# Nanobody variants against H-NS

The target was the nucleoid-structuring protein H-NS from Cytophagales.

Target sequence: MKKRNLKFPLTRSLTVMLFVLLAMGACKSKKKVVEAAPEPVPVEEPAPQSEPEPQPSAEEVAVGKLENYFNAVANASNVQGANNTIREALGMFSNQNTPVLIVIHEESGTKDYDEPTTIERYLNYLKDTKKNLNFISDIRMDGSGKVTELELRRR

Starting nanobody sequence: QVQLVESGGGLVQAGGSLRLSCAASGFNFIILLVNWFRRAPGKEREFVAAIMLSEGITFYTDSVQGRFTISRDHAKNTVSLQMNSLRPEDTAVYYCAAYVKGTGRIRKYWGQGTRVTVSA

The two are predicted to dock like this:
Amino acid sequence: MKKRNLKFPLTRSLTVMLFVLLAMGACKSKKKVVEAAPEPVPVEEPAPQSEPEPQPSAEEVAVGKLENYFNAVANASNVQGANNTIREALGMFSNQNTPVLIVIHEESGTKDYDEPTTIERYLNYLKDTKKNLNFISDIRMDGSGKVTELELRRR
Amino acid sequence: QVQLVESGGGLVQAGGSLRLSCAASGFNFIILLVNWFRRAPGKEREFVAAIMLSEGITFYTDSVQGRFTISRDHAKNTVSLQMNSLRPEDTAVYYCAAYVKGTGRIRKYWGQGTRVTVSA
């Protein structure tokens, strides 16, 4: 697919947004442009909606926190510090066994995965290897704000 | 190459039980992880339960903990969701999704869904 670091920014925030224009302009020929009807395209309804602020979604906030935890675990100066950070990070998940899936290849929208693991095992893997080589490409959360599945990709 | 089919949905009164099944068919594959999701009318799909099959590790969303049990069925290529003490809020279309290892590749597959209606 495309490379995007954050799949979450506002993709769901349908707000709506709203846009513009267009004109299917075509070069016209040979006459001077004296008259331009301004209205071929209705400006998409702009007025009635107040614009939503660009606030990060709960998913974007969670991704940011988790990326910081992953970095902190991988870069911890000692095992006790890593273990404390792991304990904090696990609090973001519905369960220490929450699935973590790593995409290792994707072609034409079809993803190939590595063997599934759990968040607890993944955090310990970061502690043991001291290498934070993946980024979060998708996240699923439940209604209480806990993470229920995490998808990673190699940088 | 692999197909997932959910079954076991239906109409049941509050307090009742249903058992959903997610059956995988195909050739030469191993199921690694099964998730159940549900989508209530007008709502987004939400996670319900998961099982990692190699170790039998399970977990559940809070609203179903203690009422639902996900397990591997004796049929080996089937994962079931036993749903007890059903509530009207459990009304939804239930979907299974599985991560399946075939010849050298692990891919995600979805079932078509099975409808569960819990009446008051």
């Amino acid at each position: 697919m495309k490379k995007r670091n954050l799949k979450f920014p506002l993709t769901r925030s349908l707000t709506v947004m709203l846009f513009v224009l267009l004109a299917m302009g075509a070069c016209k020929s040979k006459k001077k442009v004296v008259e331009a009807a301004p209205e071929p395209v209705p400006v998409e309804e702009p007025a009635p909606q107040s614009e939503p602020e660009p606030q990060p979604s709960a998913e974007e906030v969670a991704v940011g926190k988790l990326e910081n935890y992953f970095n902190a675990v991988a870069n911890a100066s000692n095992v006790q510090g890593a273990n404390n950070t792991i304990r904090e990070a696990l609090g973001m998940f519905s369960n220490q066994n929450t699935p973590v899936l790593i995409v290792i290849h994707e072609e034409s929208g079809t993803k190939d995965y590595d063997e599934p693991t759990t968040i607890e095992r993944y955090l310990n893997y970061l502690k043991d290897t001291k290498k934070n080589l993946n980024f979060i490409s998708d996240i699923r959360m439940d209604g209480s704000g806990k993470v229920t599945e995490l998808e990673l990709r190699r940088r | 190459q692999v197909q997932l089919v959910e079954s076991g949905g239906g109409l049941v009164q509050a307090g009742g039980s249903l058992r959903l099944s997610c059956a995988a068919s195909g050739f030469n594959f191993i199921i690694l992880l099964v998730n159940w999701f549900r989508r209530a009318p007008g709502k987004e799909r939400e996670f319900v339960a998961a099982i990692m099959l190699s170790e039998g590790i399970t977990f559940y969303t809070d609203s179903v903990q203690g009422r639902f049990t996900i397990s591997r069925d004796h049929a080996k290529n089937t994962v079931s969701l036993q749903m007890n003490s059903l509530r009207p809020e459990d009304t939804a279309v239930y979907y299974c999704a599985a991560y399946v290892k075939g010849t050298g590749r692990i891919r995600k597959y979805w079932g078509q869904g099975t409808r569960v209606t819990v009446s008051a």

All structures and binding effects were predicted computationally, and none was measured.

## CDR1 and the ends of CDR3

With L32I in CDR1 (numbering is sequential along each chain), predicted affinity decreased relative to the starting parent sequence. Both side chains rested against target P116, and binder M52 gained contact with target P99. The contacts did not explain the loss, and leucine stayed.

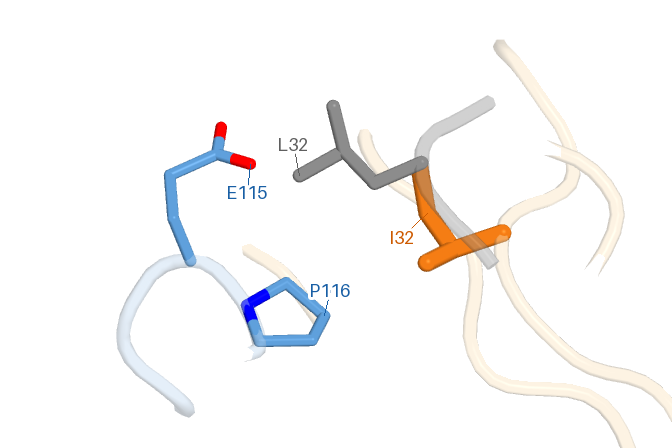
L32I beside target E115 and P116, with the old side chain gray, the new one orange and target residues blue. Only one of the repeated predictions is pictured each time, with dashes for its possible hydrogen bonds; the text goes by what most predictions agree on, which may be fewer bonds.

The Y99V candidate was predicted to outperform the parent sequence as a binder. In CDR3, tyrosine had lain against target L101 and Y113 and hydrogen-bonded to target E149, whereas valine kept only L101. A compact hydrophobic residue may have fitted more easily, despite the lost hydrogen bond. Y99V was carried forward.

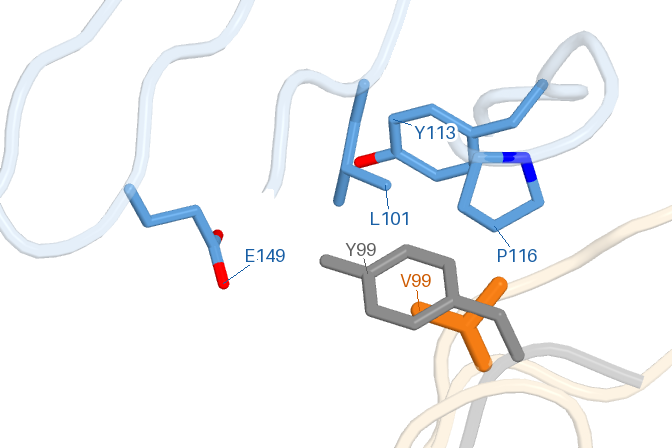
Y99V with target L101, Y113, P116 and E149.

Swapping in G56D/K108E left predicted binding about as good as before. Position 56 in CDR2 made no lasting target contact either way. In CDR3, K108 had touched target Y113 and formed a salt bridge with E149, close to the like charge of R140. Glutamate bridged to target R140 but sat near E149, apparently trading one charge conflict for another. The parent sequence stayed.

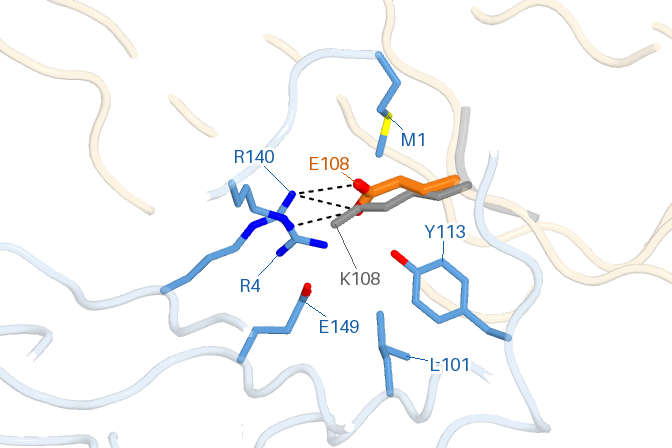
K108E with target Y113, R140 and E149.

Judged against the parent sequence, the L32D/L33F candidate's modelled hold was far looser. Aspartate lost leucine's contact with target P116, while phenylalanine kept target P99 and reached P116 as well. Placing a charge by this nonpolar surface was a plausible cost, though the CDR1 edits were not separated. Neither was kept.

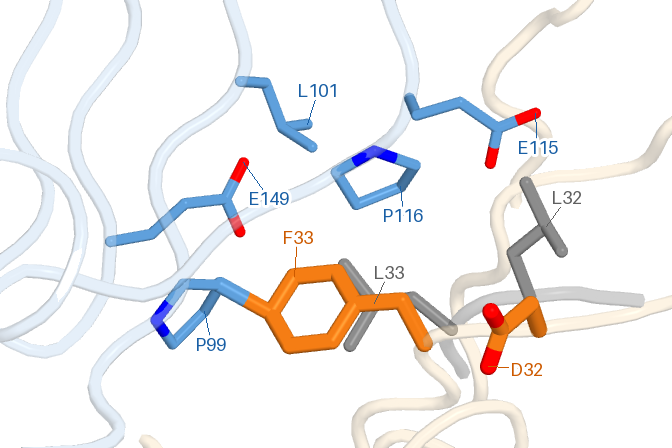
L32D/L33F with target P99, L101, E115 and P116.

## CDR3 charges and the neighbouring loops

For R107K, the prediction was poorer binding. Lysine preserved this CDR3 position's contact with target T110 and its salt bridge to D112, while CDR2 contacts rearranged. Arginine's broad, flat charged group may have suited the site better in this pose, and it was retained.

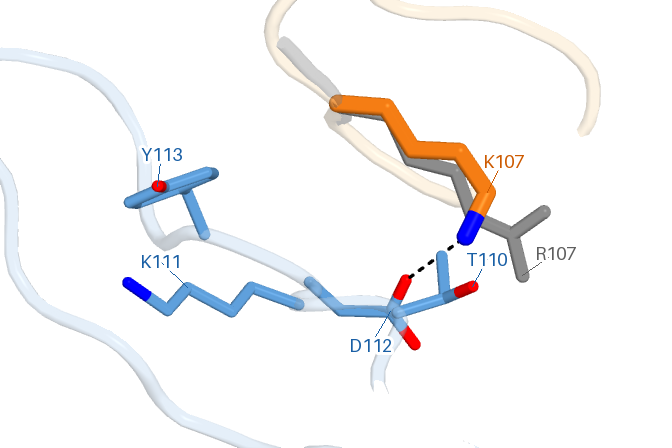
R107K with target T110, K111, D112 and Y113.

The computed affinity of F59T/V99Y roughly equalled that of the parent sequence. In CDR2, threonine exchanged phenylalanine's contacts with target P99 and T148 for a hydrogen bond to N95. The restored tyrosine regained target Y113 and E149, and binder K108 lost its bridge to E149. Since tyrosine had ranked below valine, F59T may have compensated, but it was never tried alone. The pair was set aside.

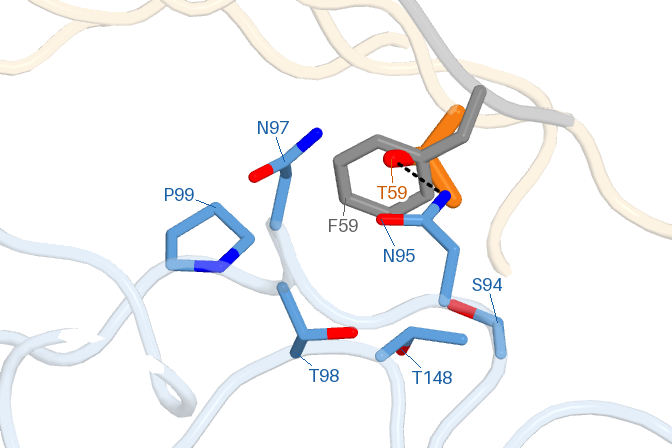
F59T with target N95, P99 and T148.

Following L33F/R105K, predicted affinity fell below that of the parent sequence. Phenylalanine still met target P99, and lysine still bridged to target D112, while binder F59 exchanged target T148 for N97. These contacts offered no clear cause, so neither edit could be blamed alone. Both were dropped.

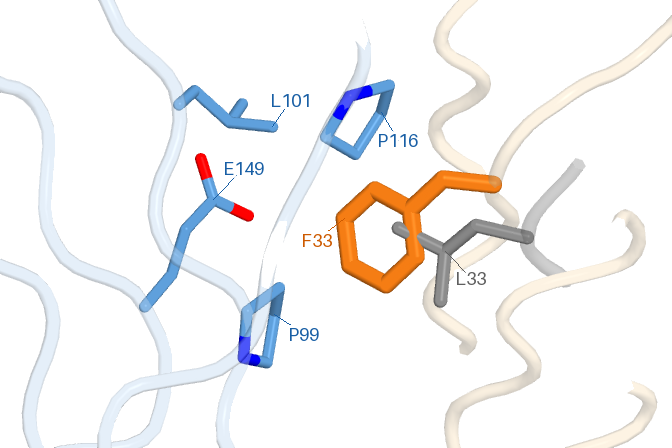
L33F with target P99, L101, P116 and E149.

Against L32D/R107L, the parent sequence was expected to remain the better binder, and it was kept. Aspartate gave up target P116 and sat near the like charge of E115. Leucine at 107 touched target D112 but lost the salt bridge and the T110 contact. Both edits probably made the binder a poorer match for this acidic stretch.

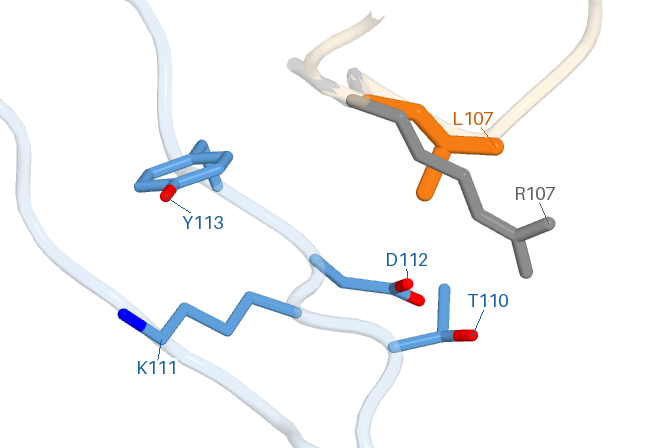
R107L with target T110, K111, D112 and Y113.

Introducing K101N gave an about equally good binder in the model. The CDR3 lysine had formed a salt bridge with target E115, and asparagine found no consistent partner. That bridge seemed to contribute little, as often happens when water competes for the charges. The parent sequence kept K101.

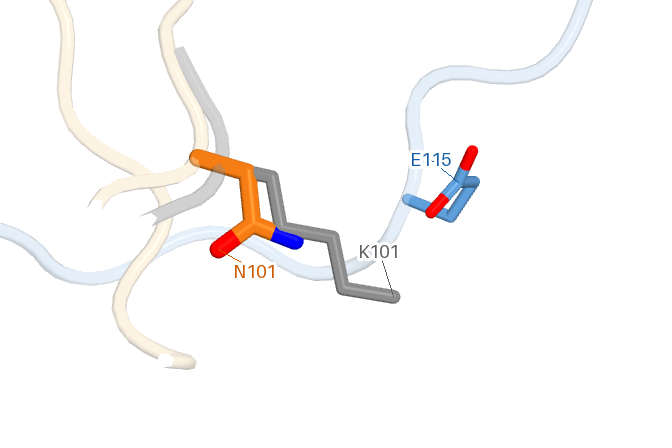
K101N beside target E115.

The R107K/K108E candidate's predicted hold was neither clearly firmer nor looser than the parent sequence's. K107 kept target T110 and D112, while E108 kept target Y113 but lost lysine's charge interactions with R140 and E149. The nanobody also shifted, bringing framework E44 into a salt bridge with target R140 and breaking binder N35's hydrogen bond to target E149. This rearrangement may have offset the cost of R107K alone. Neither edit was adopted.

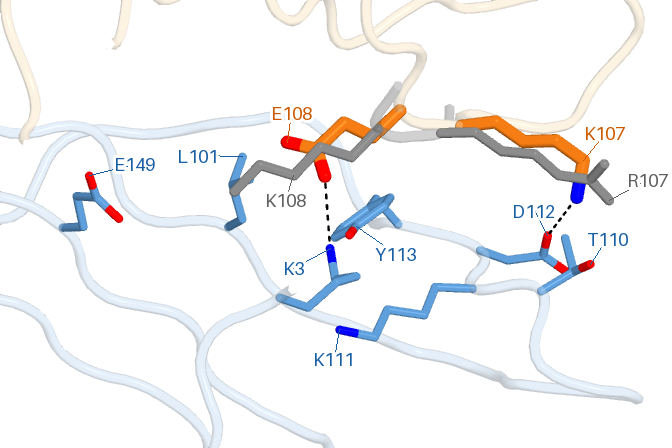
R107K/K108E with target T110, D112, Y113 and E149.

## The backbone pairing at target Y113

For I57V/I106L, the computed result was much poorer binding. Valine in CDR2 preserved the contact with target N97. In CDR3, leucine still leaned on target Y113 and shared a backbone hydrogen bond with it, but no longer reached E115. Isoleucine's β-branched shape, which favors extended backbones, may have mattered, although I57V could also have contributed. Both isoleucines stayed.

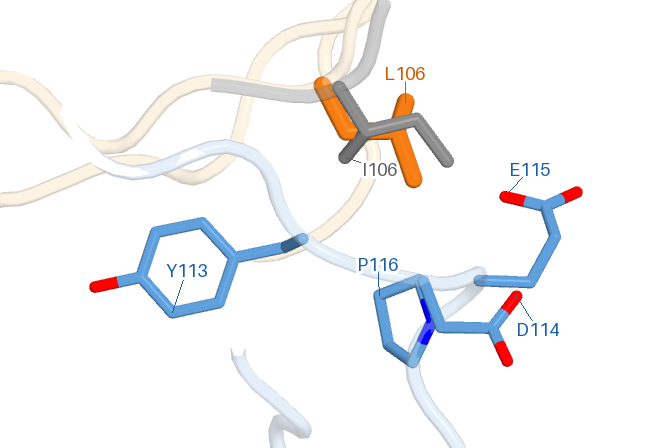
I106L with target Y113, D114, E115 and P116.

The predicted affinity conferred by I106Y trailed far behind that of the parent sequence. Tyrosine kept the backbone bond and the contacts with target Y113 and E115, and extended to D114 and P116. Elsewhere, binder M52, F59 and K101 lost target P99, T148 and E115, respectively. Like the leucine candidate, this suggested that shape mattered more here than reach. The edit was discarded.

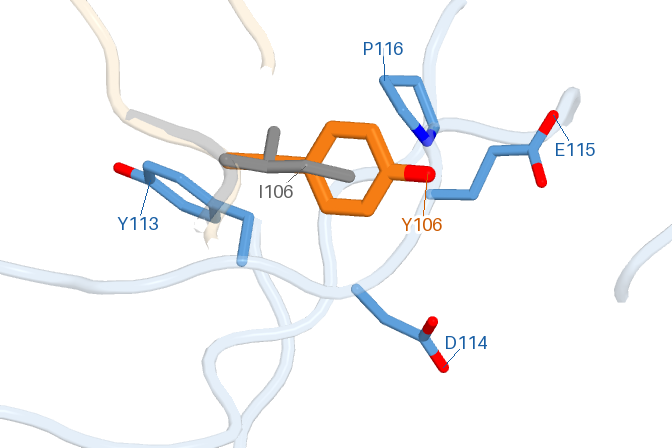
I106Y with target Y113, D114, E115 and P116.

## Around target E149, P99 and P116

With N35H, predicted affinity increased over the parent sequence. In CDR1, asparagine had hydrogen-bonded to target E149, while histidine only grazed target P99. Framework R45 now lay against target R140 and took over the E149 salt bridge from binder K108, and binder L33 reached target P116. The benefit probably came from this reorganization, even though binder F37 lost target R140 and binder M52 lost target P99. N35H joined the parent sequence.

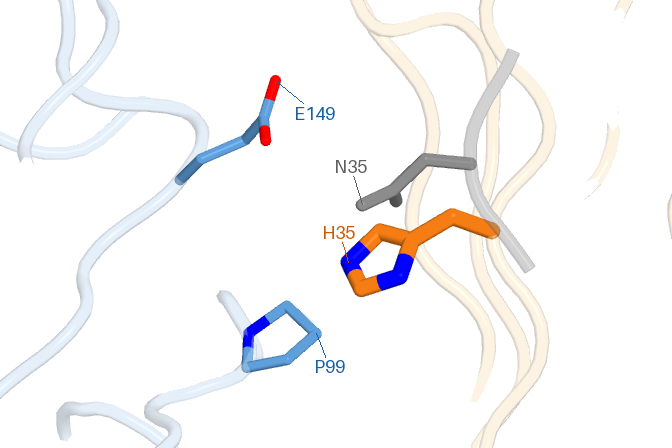
N35H with target P99 and E149.

The M52F/K108I candidate was expected to outperform that updated parent sequence. In CDR2, methionine had met target P116 and T117, and phenylalanine added P99 and T118. Aromatic rings stack well on prolines, which made this a plausible source of the gain. Isoleucine at 108 kept lysine's contact with target Y113 without carrying a charge, and may also have helped. Both edits were carried forward, their separate effects unknown.

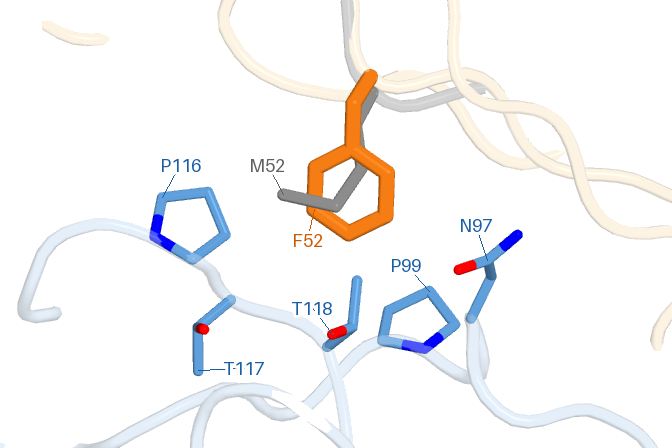
M52F with target P99, P116, T117 and T118.

Swapping in L32S/F52L left a far weaker predicted binder than the parent sequence. Serine still touched target P116 but offered less nonpolar surface. Leucine at 52 lost target P99 and T117 and merely brushed P116, T118 and R121. Together the edits probably left the prolines poorly covered, and neither was kept.

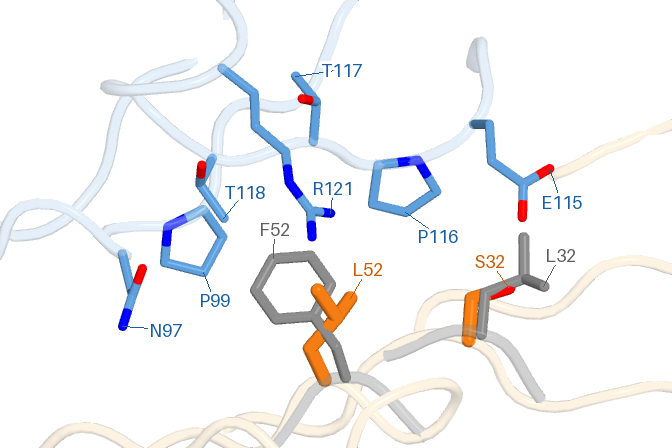
L32S/F52L with target P99, P116, T117, T118 and R121.

## The interface as a whole

The best design combined N35H/M52F/Y99V/K108I. It was predicted to bind far better than the starting nanobody, with a confidently modelled interface.

Final sequence: QVQLVESGGGLVQAGGSLRLSCAASGFNFIILLVHWFRRAPGKEREFVAAIFLSEGITFYTDSVQGRFTISRDHAKNTVSLQMNSLRPEDTAVYYCAAVVKGTGRIRIYWGQGTRVTVSA

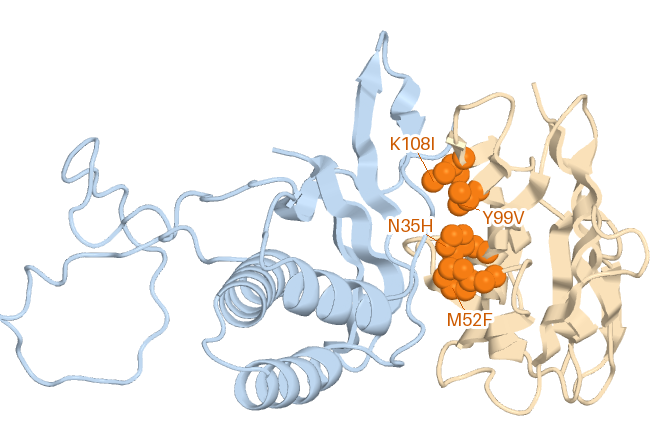
The final complex, with the target pale blue, the binder pale orange and side chains that differ from the start as orange spheres.

The predictions favored nonpolar cover over target P99 and P116, supplied by binder L32, L33 and F52, with F59 alongside. Along the target strand, they favored isoleucine at binder 106, backbone-paired with Y113, and arginine at 107, bridging to D112. A compact valine at binder 99 suited target L101. Histidine was preferred at binder 35, with framework R45 engaging target E149, and isoleucine at 108 was favored in combination with F52.

The predictions argued against isoleucine at binder 32, tyrosine at 106 and lysine alone at 107. Polar residues at 32, phenylalanine at 33, and leucine at 52, 106 or 107 also looked best avoided, though that evidence came only from paired edits. The K101 salt bridge appeared dispensable. Overall, the predictions favored well-fitted hydrophobic side chains, and an extra contact or hydrogen bond did not reliably mean a better design.